This walk-through follows an antibody Fv, made of a heavy-chain variable domain (VH) and a light-chain variable domain (VL), as single mutations are tried against one target. The target is an Activator of Hsp90 ATPase homologue 1/2-like C-terminal domain-containing protein from Actinomycetes. Every structure and every effect on binding described here is computed; none has been measured in a laboratory.

Target sequence: MNDNELVYRRVLRAPRERVWRCLTEPAELAQFWGPAGMDTPIEGIVVELHPGGRFETLMVGEHGSYRMVATFTEVVAPERLAWLEPATGMHTTSTLTDLGDDGTAVVIRQRNVPETMLVPEARAGFLTSLDRLEQHLAHLEEVDRT

Starting binder, VH then VL: VH: EVQLQQSGAELVKPGASVKLSCTASGFDFDDYDIHWVKQRPEQGLEWIGRIFPGFGITKYDPKFQGKATITADTSSNTAYLQLSSLTSEDTAVYYCARLNQYYYWGQGTTLTVSS VL: DIVLTQSQKFMSTSVGDRVSVTCKASQNVRNALAWYQQKPGQSPKALIYSGSTRASGVPDRFTGSGSGTDFTLTISNVQSEDLAEYFCQQSFSAPITFGGGTKLEIK

The site lies mostly on the target's β-strands. It mixes positive charge (R9, R10, R80, R109, R111), negative charge (E79, D98, D101, D102) and small or greasy patches (V11, T95, T97, A105, V107). VH supplies most of the contacts, and VL sits at the edge near D98 and G100. Residues are numbered sequentially along each chain. Each design adds its mutation to the working design, the best one so far.

### Design 1: D30F in VH

D30 sits in CDR-H1, where its negative charge forms a salt bridge with the target's R9. The mutation replaces it with a large, uncharged aromatic residue.

With D30F in place, binding is predicted to fall by a wide margin, so D30 stays. The model finds no reliable placement for F30. The likely reason is charge: phenylalanine cannot pair with R9 as aspartate does.

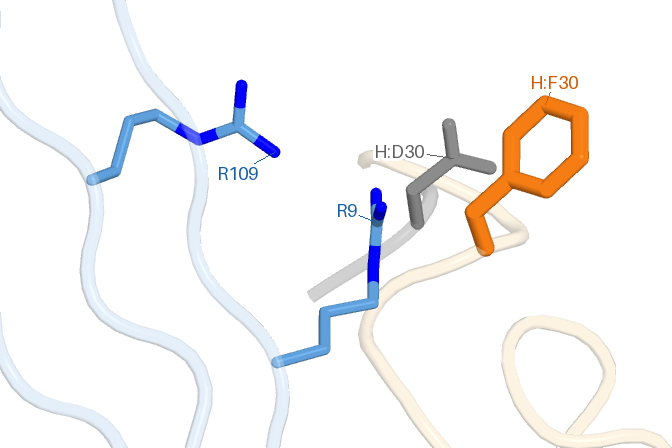
VH D30F, with the old side chain in gray, the new one in orange and the target's R9 and R109 in blue. In every panel, a dashed line is a polar contact in that particular model; the discussion ignores those that don't recur across predictions.

### Design 2: D33Y in VH

D33, also in CDR-H1, makes only a light contact with the target's T97. The mutation swaps a small acid for a bulky aromatic residue.

Binding to the target under D33Y is predicted to be badly impaired, and the working design is unchanged. Y33 gets no dependable pose. Since D33 contributes little contact of its own, the added bulk is the likelier problem.

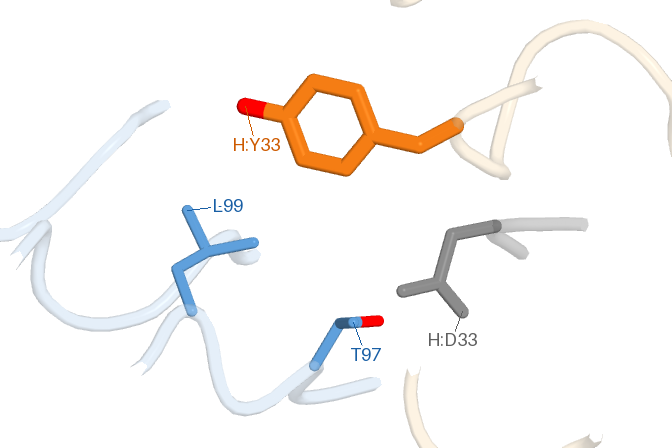
VH D33Y beside the target's T97 and L99.

### Design 3: F52I in VH

F52 in CDR-H2 lies against the target's T97, A105 and V107. Isoleucine is also hydrophobic, but smaller and without a ring.

F52I likely makes the binder much looser than the working design, so F52 is kept. The model cannot place I52 with confidence. Isoleucine probably covers this patch less well than the broad aromatic ring.

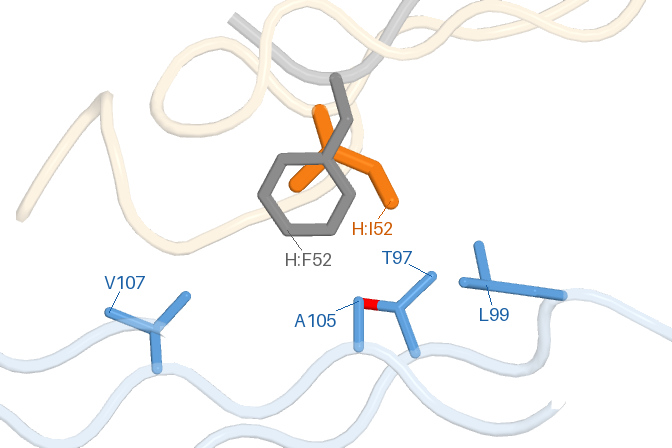
VH F52I beside the target's T97, L99, A105 and V107.

### Design 4: G54E in VH

G54 in CDR-H2 has no side chain; its backbone hydrogen-bonds to the target's R9. The mutation adds a long, negatively charged side chain next to that arginine.

Variant G54E has a predicted affinity strongly decreased relative to the working design, and it is set aside. No trustworthy position emerges for E54. Its charge should suit R9, so the added size is the more plausible cause.

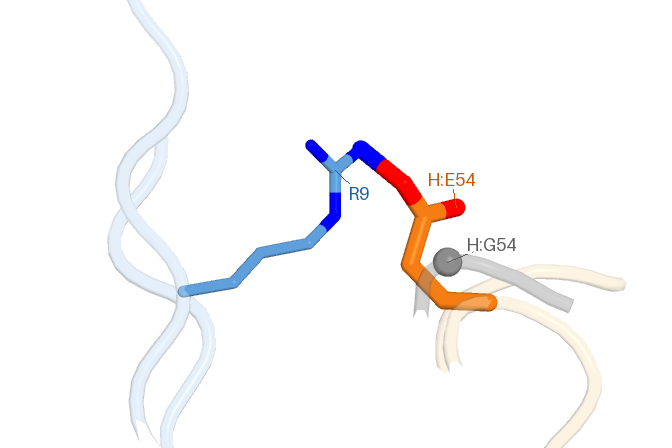
VH G54E beside the target's R9.

### Design 5: F92Y in VL

F92 in CDR-L3 lightly touches the target's D98 and G100. Tyrosine keeps the ring and adds a hydroxyl group.

Introducing F92Y is predicted to raise binding to the target, and Y92 joins the working design. The model now shows a hydrogen bond between the backbones of Y92 and the target's D101. That bond does not involve the new hydroxyl, so the contacts explain the gain only in part; a more polar side chain may simply suit this polar edge.

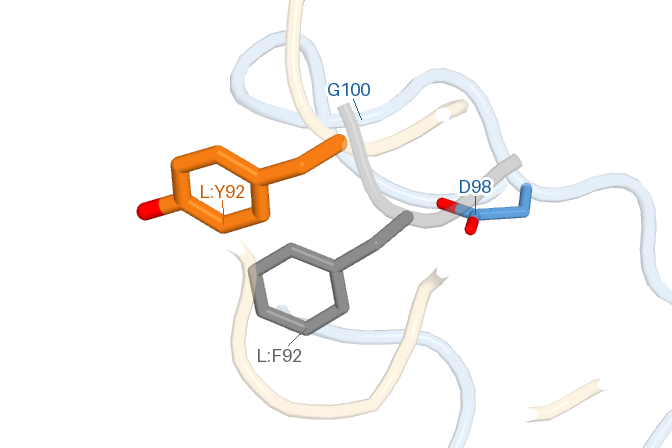
VL F92Y beside the target's D98 and G100.

### Design 6: Y32F in VH

Y32 in CDR-H1 hydrogen-bonds to the target's R80 and rests on T95. Phenylalanine keeps the ring but drops the hydroxyl.

With Y32F in place, binding is predicted to fall, and Y32 is retained. F32 still rests on T95, but the bond to R80 is gone, which probably accounts for much of the loss. A backbone hydrogen bond from VH N100 to the target's R16 disappears as well.

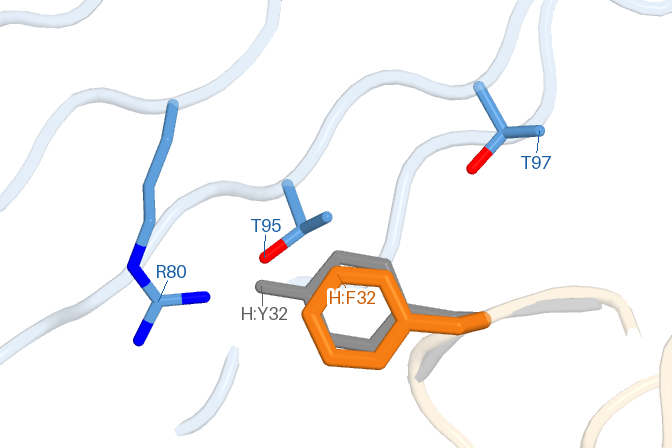
VH Y32F beside the target's R80, T95 and T97.

### Design 7: F55D in VH

F55 in CDR-H2 reaches across the target's R9, R10, V11, A105 and V107. Aspartate is smaller and charged, with two arginines nearby.

Binding to the target under F55D is predicted to be severely impaired, so F55 remains. D55 has no convincing pose. Whatever the arginines might offer, a small charged group likely cannot replace the hydrophobic cover over V11, A105 and V107.

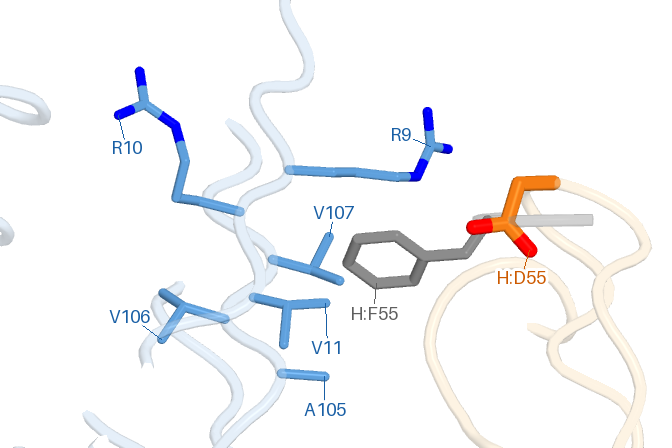
VH F55D, laid onto the earlier design's pose, with the target's R9, R10, V11, A105, V106 and V107.

### Design 8: F55I in VH

The same F55 now becomes isoleucine, which stays hydrophobic but loses the aromatic ring.

F55I likely makes the binder far looser than the working design, and it is not adopted. I55 cannot be placed reliably either. Hydrophobic character alone seems insufficient here; the size and flatness of the ring probably matter too.

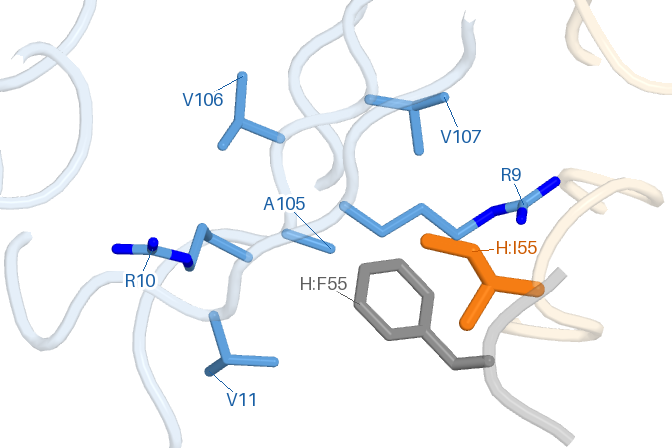
VH F55I beside the target's R9, R10, V11, A105, V106 and V107.

### Design 9: S91G in VL

S91 in CDR-L3 has a slight contact with the target's D98 and G100. Glycine removes its side chain.

Variant S91G has a predicted affinity matched to that of the working design, which carries on with S91. G91 keeps no lasting contact, and the backbone bond from VH N100 to R16 is lost. S91 had little contact to lose, which fits the level result.

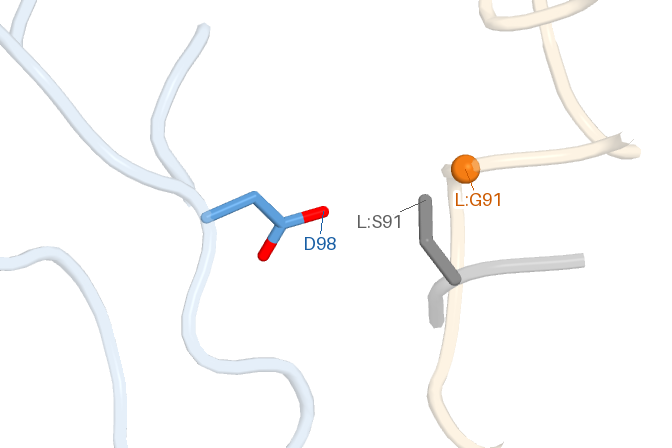
VL S91G beside the target's D98.

### Design 10: Y49N in VL

Y49, a framework residue, grazes the target's V76 and E79. Asparagine is smaller and polar, with no ring.

Introducing Y49N is predicted to leave binding to the target about intact, and Y49 stays. N49 has no steady contact. Elsewhere, the salt bridge from VH D30 to R9 appears, while the backbone bonds from VH N100 to R16 and between VL Y92 and D101 vanish. These shifts may offset one another.

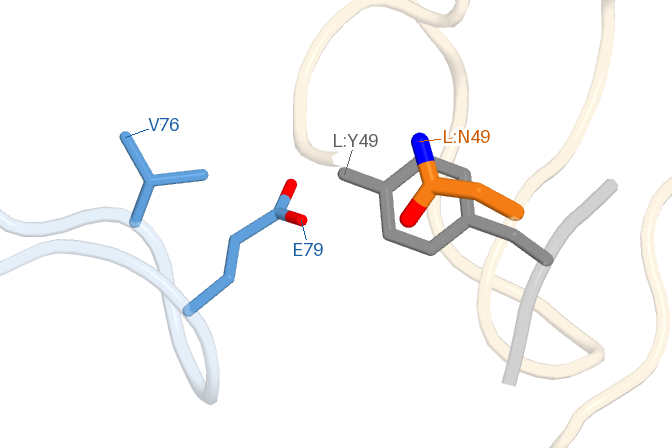
VL Y49N beside the target's V76 and E79.

### Design 11: D33A in VH

D33 is revisited, still only lightly touching T97. Alanine removes the charge and shrinks the side chain.

With D33A in place, binding is predicted to rise, and A33 enters the working design. A33 still just brushes T97. Nearby, VH D28 now rests on R109 and VH R50 on L99, though VH N100, VH Q101 and VL Y92 each lose a contact. A small, uncharged residue probably fits this spot better.

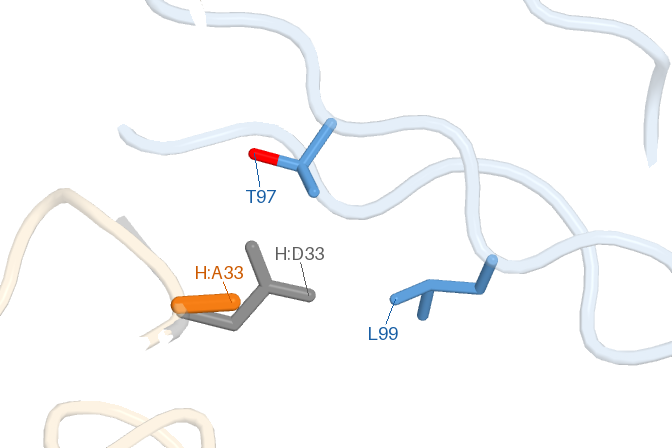
VH D33A beside the target's T97 and L99.

### Design 12: N100W in VH

N100 in CDR-H3 lies against the target's E79. Tryptophan replaces this modest polar side chain with the largest one available.

Binding to the target under N100W is predicted to be drastically impaired, so N100 is kept. W100 has no credible placement. The likely cause is bulk, with too little room for such a large ring system.

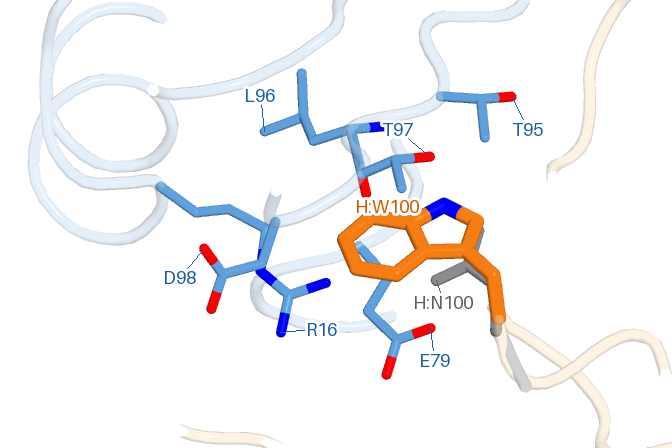
VH N100W, laid onto the earlier design's pose, with the target's R16, E79, T95, L96, T97 and D98.

### Design 13: A32S in VL

A32 in CDR-L1 makes no steady contact with the target. Serine is nearly as small but carries a hydroxyl group.

A32S likely makes the binder tighter than the working design, and S32 is carried forward. The new residue hydrogen-bonds to the target's D98, a plausible source of the gain: a small polar group facing an acid.

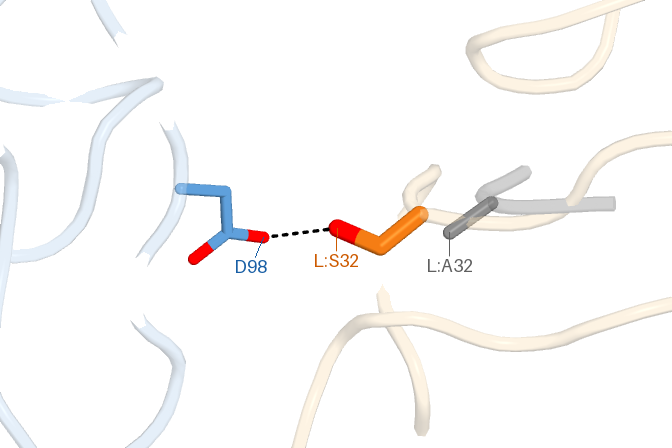
VL A32S beside the target's D98.

### Design 14: P95L in VL

P95 in CDR-L3 has no steady contact with the target. Leucine is hydrophobic too, but more flexible.

Variant P95L has a predicted affinity matched to that of the working design, and P95 is retained. L95 makes no lasting contact either. Its neighbor A94 gains a backbone hydrogen bond to D101 and a contact with D102, while VH Q101 loses its contact with R80. The contacts give no clear reason for the level result.

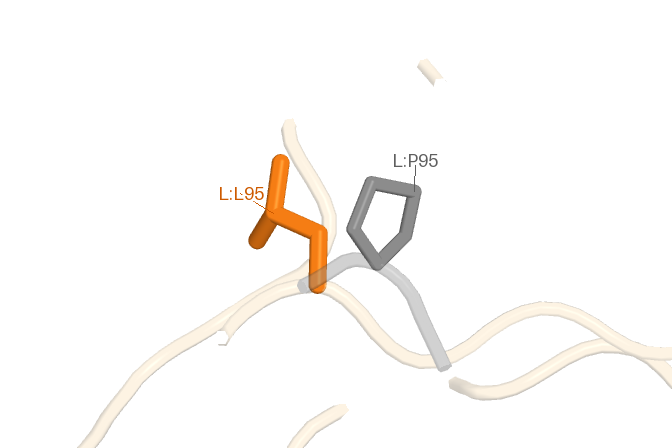
VL P95L, with no target residue close enough to be drawn.

### The best design

The best design carries D33A in VH with A32S and F92Y in VL, and is predicted to bind far better than the starting binder. Confidence in its modelled interface is moderate.

Final binder, VH then VL: VH: EVQLQQSGAELVKPGASVKLSCTASGFDFDDYAIHWVKQRPEQGLEWIGRIFPGFGITKYDPKFQGKATITADTSSNTAYLQLSSLTSEDTAVYYCARLNQYYYWGQGTTLTVSS VL: DIVLTQSQKFMSTSVGDRVSVTCKASQNVRNSLAWYQQKPGQSPKALIYSGSTRASGVPDRFTGSGSGTDFTLTISNVQSEDLAEYFCQQSYSAPITFGGGTKLEIK

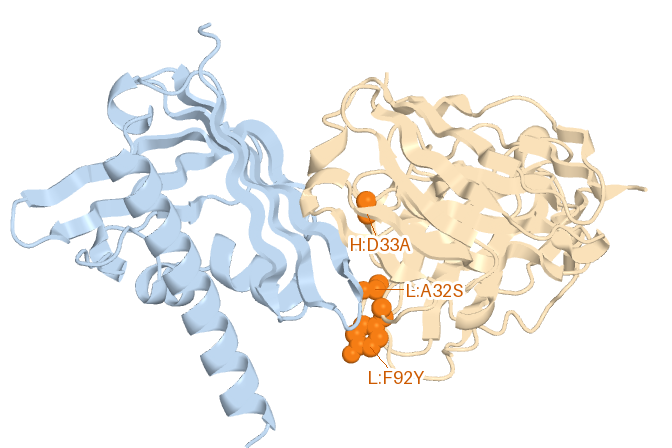
The whole complex, target in pale blue and binder in pale orange, with the side chains that differ from the start as orange spheres.

### What this target wants from a binder

The predictions favor a VH-centered interface. Facing the arginines, they favor acids: D30 pairs with R9, and D28 and D31 with R109, though only D30 was tested. Over the patch around A105 and V107, they favor aromatic rings at F52 and F55; isoleucine fails at both, and aspartate fails at F55. Y32 needs its hydroxyl as well as its ring.

Bulk is the main thing to avoid. Position 33 favors a small side chain, with alanine better than aspartate and tyrosine much worse. G54 does not accept glutamate, nor N100 tryptophan. R50 and K59 form salt bridges with D102 in the best model, but neither was varied.

In VL, small gains come from polar groups near the acidic edge: S32 by D98 and, less clearly explained, Y92 by D101. S91, Y49 and P95 appear tolerant of the single change tried at each, so they offer room to vary but little evidence of gain.